Substitutions in a minibinder against a lipoyl-binding domain protein

The target is a lipoyl-binding domain-containing protein from unclassified Lentisphaerota.

Target sequence, possibly one domain of the protein: MIECPSGLSYSHEHMWAKATPKTKVAEVGISHDLTEELEEVLSIDLPMEGDELDMDTLCIHLHLESGDVRHLRSPLSGRVLEINREVLDSPTLLHLDPYKHWLYKMEYDEPEELDLLMDHTQYSRYLDNL

Starting minibinder, 70 residues: RFSRFPESPEYLIEQIESLYRFVQFFGLPSPEAIQKYQQAREMYEQGRLTAESAREFQRFFKELIRRRRQ

Co-folded model of the target and the binder:
Amino acid sequence: MIECPSGLSYSHEHMWAKATPKTKVAEVGISHDLTEELEEVLSIDLPMEGDELDMDTLCIHLHLESGDVRHLRSPLSGRVLEINREVLDSPTLLHLDPYKHWLYKMEYDEPEELDLLMDHTQYSRYLDNL
Amino acid sequence: RFSRFPESPEYLIEQIESLYRFVQFFGLPSPEAIQKYQQAREMYEQGRLTAESAREFQRFFKELIRRRRQ
Repeated sequence: MIECPSGLSYSHEHMWAKATPKTKVAEVGISHDLTEELEEVLSIDLPMEGDELDMDTLCIHLHLESGDVRHLRSPLSGRVLEINREVLDSPTLLHLDPYKHWLYKMEYDEPEELDLLMDHTQYSRYLDNL
Repeated sequence: RFSRFPESPEYLIEQIESLYRFVQFFGLPSPEAIQKYQQAREMYEQGRLTAESAREFQRFFKELIRRRRQ
């Protein structure tokens, strides 16, 4: 069992956000626990830079080896600043080190939404109760 | 302003259920939360669940989570 890193915020749908309150910028990725549920990811559809996202709105598709699609929702509201083209080119990076390879960066505009996310201790307890 | 990800009613009700279970994780289910989830379920079964109405249910459960964390 891989411990979820401290310093990240986690959603109940297994997304993480690394938020910097001073700049209101967050990196967004998937947790290790999500990668254990996934088949091999063959391709990824990400939002576009400049897109405005609402919390819990669908923004990512992971296209799996079976032909199934996993749908992911943004953990925060805001504007997409940058997408990770390295992960687009090599989706296996998500399976290798999901906490190193963010999917997109965003400027979040509703900082109170962080109160709806879990710290690593809460997320560990959440995982134990699934 | 693009969305390549249309939200079917099936996907909307699955997300609402997931959020409802997350509310229960933070505490014992309340009659209010149970009734609200049942309303969402009924709208889905009657073919009335839309993205707009789903957002209303999402907003309700998020507010419950916020209140329980204060």

Every structure and outcome here comes from computation, and none has been measured in an experiment.

1. We begin with R4H, F22N, R66N and R69Q. Binder Phe22 rests against target His12, Met118 and Tyr126, while Arg69 hydrogen-bonds to the target's Gln122 and its backbone at Asp115 and Leu117. The other two arginines make only glancing contact. The mutant ranks far worse, and no reliable pose emerges. Losing Phe22 or Arg69 may be responsible, but we cannot separate the substitutions.

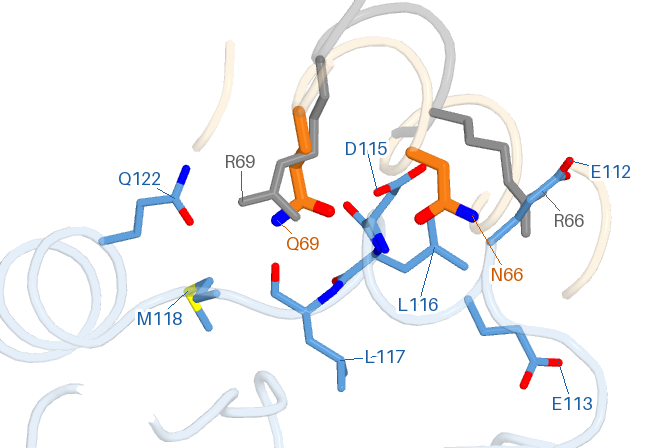
R69Q and R66N laid onto the parent pose near target Asp115, Leu116 and Gln122, with old side chains gray, new ones orange and target residues blue. Dashes in these pictures mark polar contacts in a single prediction; the text counts only contacts that most of the models share.

2. Next is Q58R in the binder's third helix, where the glutamine just brushes target Arg73. This ranks worse than the parent sequence. The new arginine forms a salt bridge with target Asp56 but sits close to positively charged Arg73, and binder Phe5 loses part of its packing. Those costs probably outweigh the bridge.

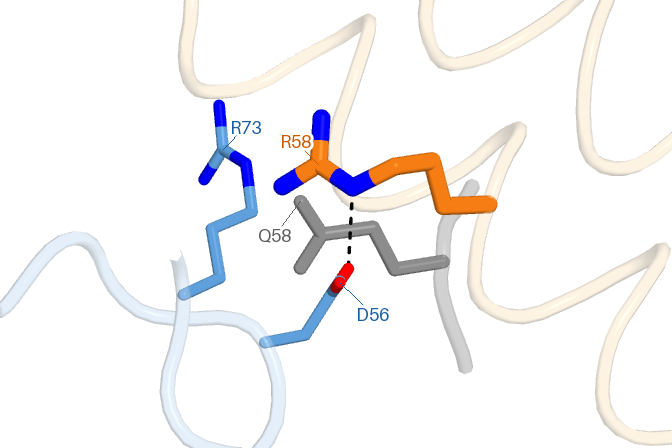
Q58R beside target Asp56 and Arg73.

3. F2N replaces a residue in the binder's opening loop that has no steady hold on the target. The ranking is essentially unchanged, and we keep the parent sequence. Asn2 only grazes target Glu52, so neither side chain seems to contribute much.

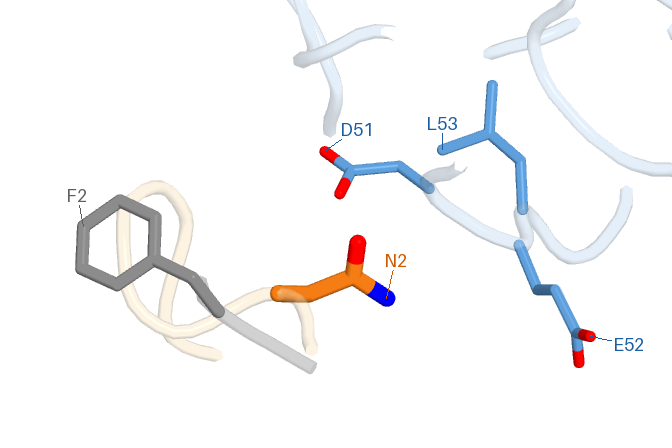
F2N near target Asp51, Glu52 and Leu53.

4. Now consider Y11Q in the first helix. The tyrosine lies against target Leu58, His71 and Arg73, hydrogen-bonding to Arg73 and the backbone of His71. This mutant ranks far better and becomes the parent sequence. Gln11 touches and hydrogen-bonds to target His71, while its own backbone bonds to Arg73. Farther off, binder Arg69 gains a bond to the target backbone at Leu116. A slimmer, flexible polar side chain may let the helix settle more comfortably.

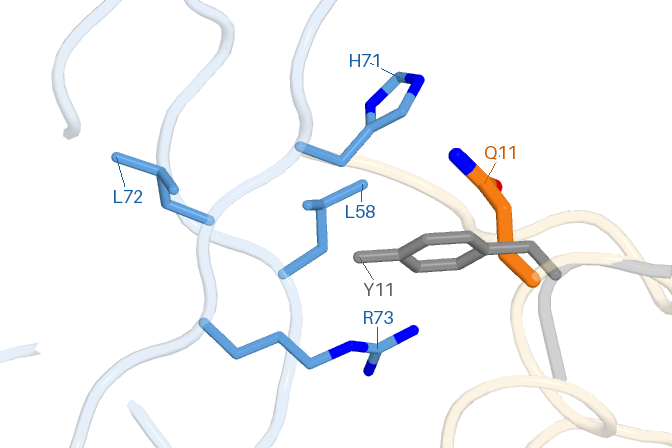
Y11Q with target Leu58, His71 and Arg73.

5. F22T changes the first-helix ring that meets target His12, Met118 and Tyr126. The result ranks far worse. Of those partners, Thr22 reaches only His12, which suggests that phenylalanine's fit against the methionine and tyrosine matters and that a short, branched side chain cannot reproduce it.

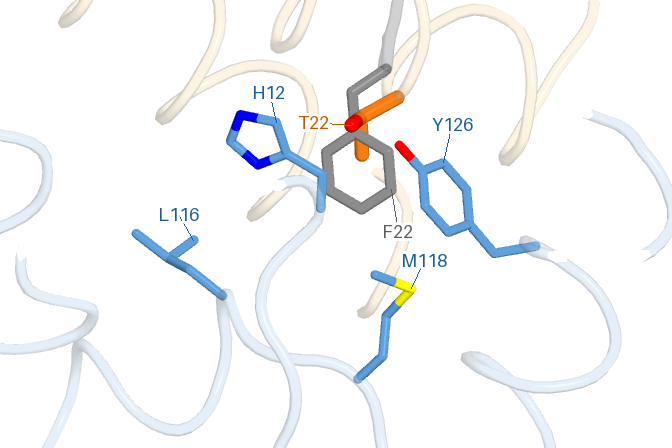
F22T facing target His12, Met118 and Tyr126.

6. Here we combine R1I, E7R, F22R and R69Q. Binder Arg1 forms salt bridges with target Glu52, Asp54 and Asp109, and Glu7 with target Arg73. Phe22 sits on the patch just described, and Arg69 bonds to the target backbone from Asp115 to Leu117. The combination ranks far worse. The pose shifts, with Arg7 pairing with target Asp54 and Arg22 with target Asp56. These new salt bridges apparently cannot replace the original arrangement, though no single substitution can take the blame.

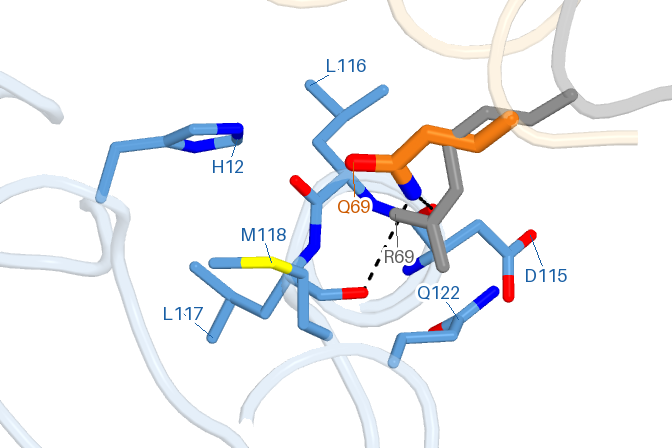
R69Q beside target Asp115, Leu116, Leu117 and Gln122.

7. K62H alters a third-helix lysine that lies on target Met55, Asp56 and Leu116, with a salt bridge to Asp56 and a hydrogen bond to the Met55 backbone. It ranks better, and we carry it forward. His62 keeps the same neighbours and hydrogen-bonds to Asp56, which binder Gln15 now touches too. A compact polar ring may suit this partly hydrophobic spot better than a long charged chain.

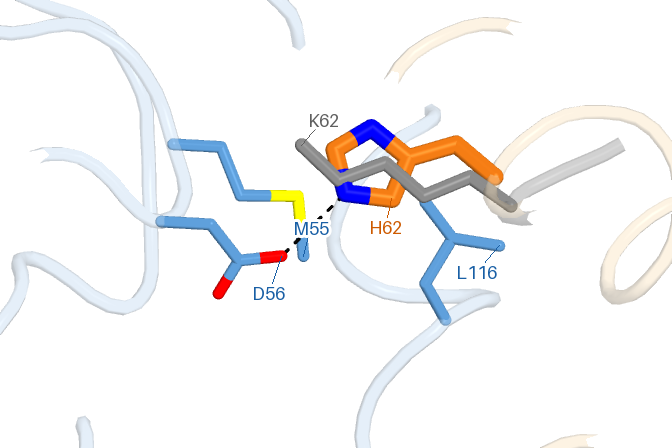
K62H among target Met55, Asp56 and Leu116.

8. Take R4L, E7M, Q15T and F25G together. Binder Arg4 pairs with target Asp51, Glu7 pairs with target Arg73, Gln15 touches target Asp56 and Arg73, and Phe25 covers target Arg125, Tyr126 and Asn129. We get a mutant that ranks far worse. Met7 leans on target Thr57 and Leu58, and Thr15 bonds to Arg73, but both salt bridges are gone and Gly25 makes no steady contact. Any of these losses could contribute.

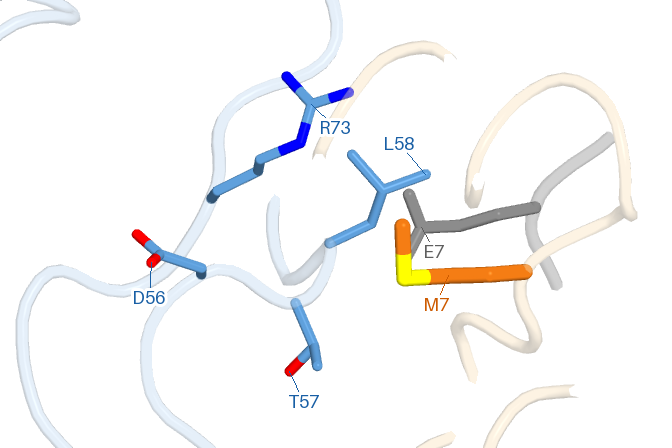
E7M near target Thr57, Leu58 and Arg73.

9. E7Y changes that loop glutamate alone. Besides pairing with target Arg73, it touches target Leu58 and bonds to its backbone. Against the parent sequence, this ranks far worse. Tyr7 bonds to the target backbone at Asp56 and Leu58 but offers Arg73 no negative charge, and binder Phe5 loses contact with target Leu46 and Pro47. The missing salt bridge and disturbed loop packing are the likely costs.

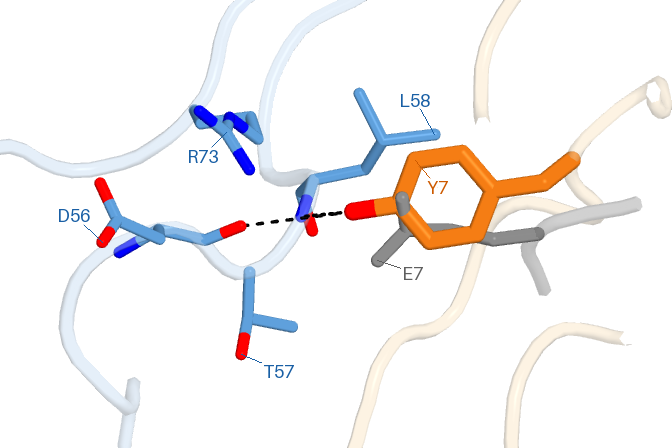
E7Y with target Asp56, Leu58 and Arg73.

10. F22W puts a larger ring where binder Phe22 meets target His12, Met118 and Tyr126. The mutant ranks far worse. Trp22 keeps those partners and adds target Leu116, so its own contacts do not explain the drop. However, binder Phe5 loses target Pro47, and binder Gln15 loses target Asp56. Perhaps the extra bulk unsettles the fit elsewhere.

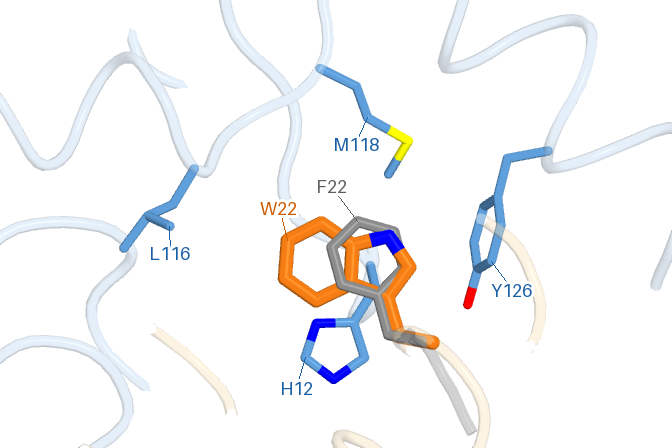
F22W against target His12, Leu116, Met118 and Tyr126.

11. Now we have Q15G, A51P, Q58R and R69K. Binder Gln15 rests on target Asp56 and Arg73, Ala51 has no steady partner, and Gln58 skims target Asp56 and Thr57. Arg69 bonds to target Gln122 and the backbone from Asp115 to Leu117. The set ranks better, so all four enter the parent sequence. Gly15 hardly reaches the target, Pro51 has no steady contact, Arg58 lies against Asp56, and Lys69 keeps the backbone bonds to Asp115 and Leu117. Notice that Q58R ranks worse alone in mutant 2. Here its close approach to target Arg73 is absent, possibly because Gly15 frees space, but we cannot credit any one substitution.

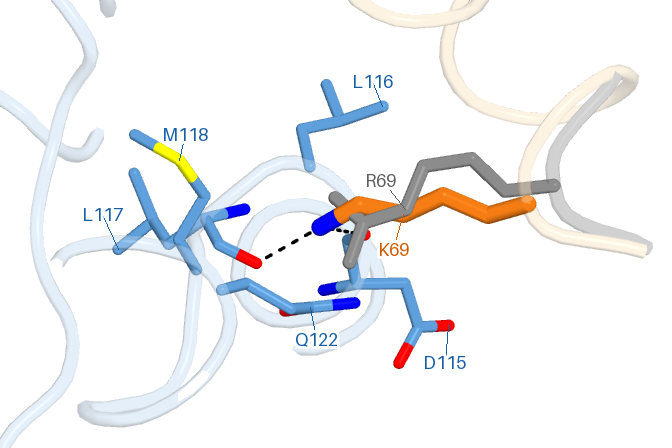
R69K alongside target Asp115, Leu117 and Gln122.

12. R66L exchanges a third-helix arginine that leans on target Leu116. The mutant ranks about level with the parent sequence and is not kept. Leu66 touches both Leu116 and target Asp115, suggesting that modest packing is enough here and the charge is dispensable.

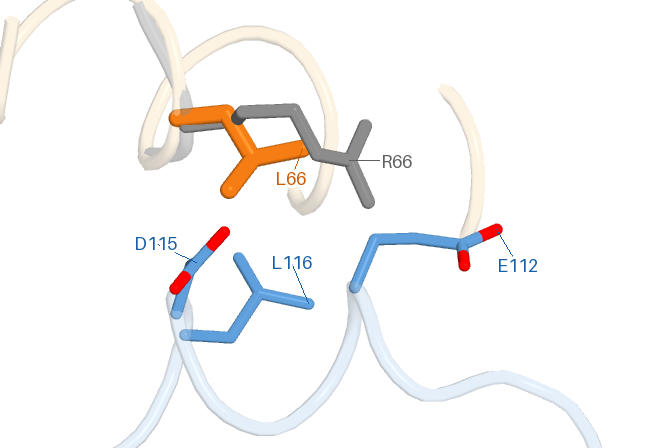
R66L near target Glu112, Asp115 and Leu116.

13. This mutant carries R1E, Q11Y, F25L and K69G. Binder Arg1 pairs with target Asp54, Gln11 bonds to target His71 and Arg73, Phe25 lies along the target helix around Tyr126, and Lys69 bonds to the target backbone. It ranks worse. Tyr11 touches target Leu58 and His71 without those hydrogen bonds, Glu1 and Leu25 make only faint contact, and Gly69 lets go. The direction agrees with mutant 4's preference for glutamine, though the other losses may matter too.

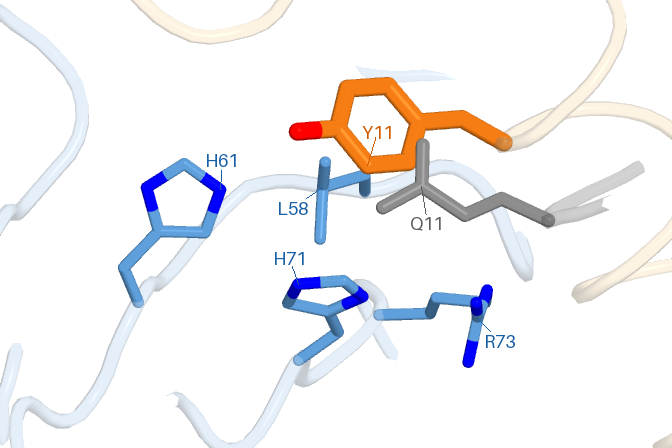
Q11Y beside target Leu58, His71 and Arg73.

14. E63R reverses a charge on the third helix, at a position with no lasting target contact. The ranking hardly moves, and the parent sequence stays. Arg63 finds no partner either, which is probably why the reversal matters so little.

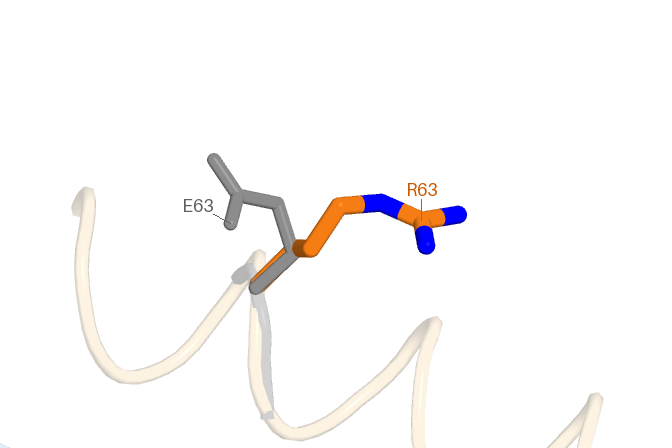
E63R, with no target residue close enough to draw.

15. Next come R1K, L19I, F25V and R58Q. Binder Arg1 pairs with target Asp54, Leu19 touches target His12, Phe25 spans target Arg125, Tyr126 and Asn129, and Arg58 rests on target Asp56. Together they give a mutant that ranks worse. Ile19 keeps His12 and Gln58 bonds to the Asp56 backbone, but Lys1 loses the salt bridge and Val25 reaches only Tyr126. Thinner contact at positions 1 and 25 is a plausible cause, though neither is isolated.

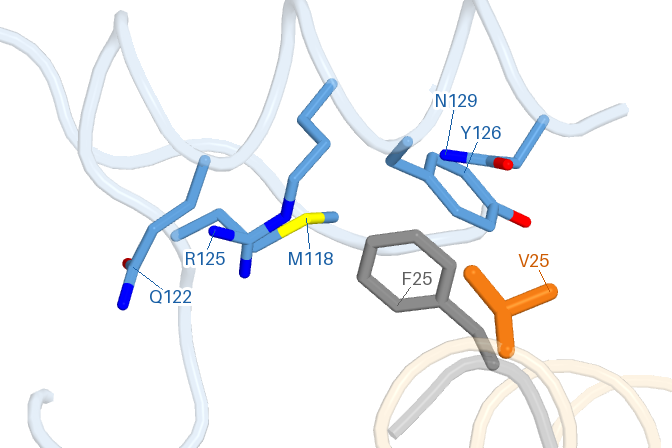
F25V facing target Arg125, Tyr126 and Asn129.

16. Consider F5W, F22Y, R58V and K69Y. Binder Phe5 nestles against the target from Asp45 to Pro47 and from Leu58 to His61. Phe22 meets the patch around target Met118, Arg58 touches target Asp56, and Lys69 bonds to the target backbone. This ranks far worse, with no pose dependable enough to read. Enlarging both phenylalanines may overfill their sites, but that remains a guess.

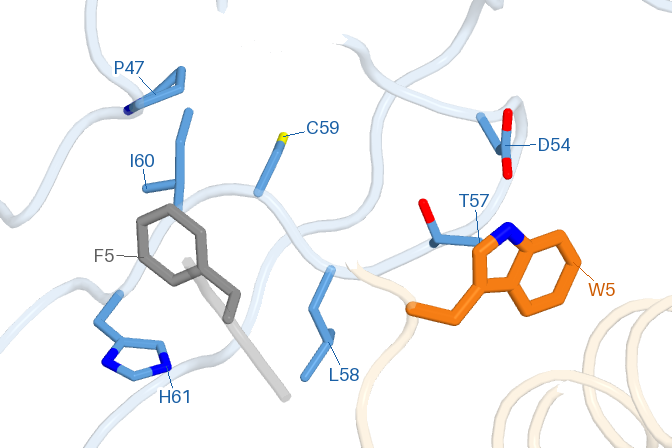
F5W laid onto the parent pose near target Pro47, Leu58, Ile60 and His61.

17. We return to F2N, now that binder Phe2 lightly touches target Asp51. There is no real change in rank, and we leave it out. Asn2 merely brushes target Glu52 and Leu53, again suggesting a peripheral position.

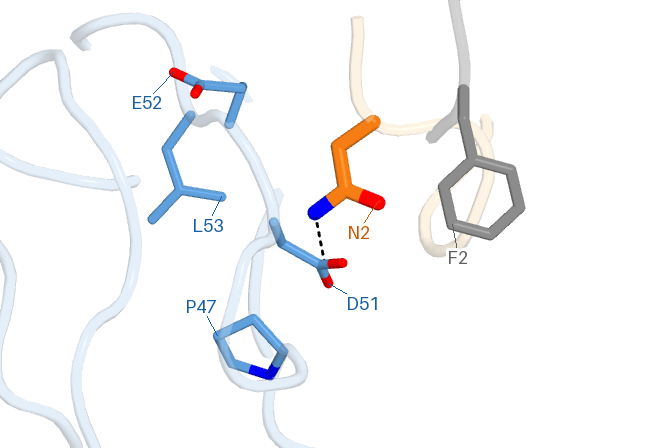
F2N near target Asp51, Glu52 and Leu53, with the parent binder laid onto the new pose.

18. F2G removes that same side chain from beside target Asp51. The mutant ranks about the same, so Phe2 stays. Gly2 makes no steady contact, and the ring appears to add little to predicted binding.

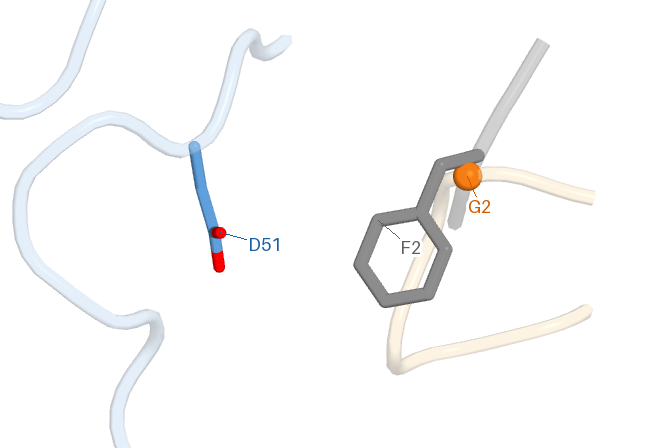
F2G next to target Asp51.

The best design overall is mutant 11, carrying Y11Q, Q15G, A51P, Q58R, K62H and R69K. It ranks far better than the start, and its interface is predicted with confidence.

Final sequence: RFSRFPESPEQLIEGIESLYRFVQFFGLPSPEAIQKYQQAREMYEQGRLTPESAREFRRFFHELIRRRKQ

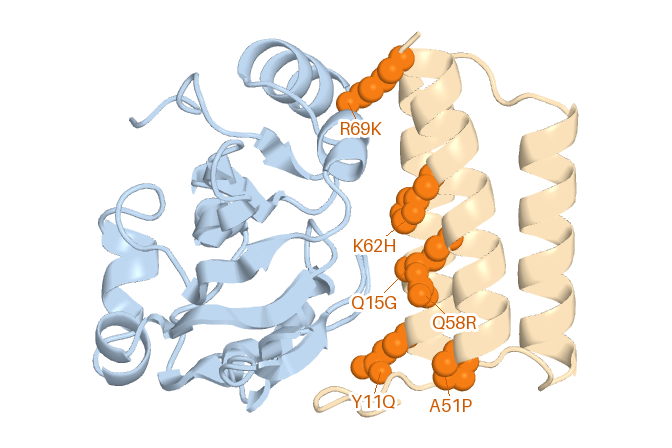
The final complex, with the target pale blue, the binder pale orange and side chains that differ from the start as orange spheres.

So what does this target want? The predictions favor a binder built around three phenylalanines: Phe5 against target Asp45 to Pro47 and Leu58 to His61, Phe22 against target His12, Met118 and Tyr126, and Phe25 along target Arg125, Tyr126 and Asn129. The evidence is clearest at position 22, where both threonine and tryptophan rank far worse. Positions 5 and 25 change only alongside other substitutions, so their case is less certain.

Around that packing, the predictions favor glutamate at binder position 7 to pair with target Arg73, glutamine over tyrosine at 11 beside target His71, and histidine over lysine at 62 beside target Asp56. The best design also keeps Arg1 and Arg4 opposite target Asp54 and Asp51, and a long hydrogen-bond donor at 69 to reach the target backbone. Binder positions 2, 63 and 66 tolerate the substitutions tried. What the predictions discourage is resizing Phe22, giving up Glu7, or placing a positive charge close to target Arg73, even when the change adds new contacts.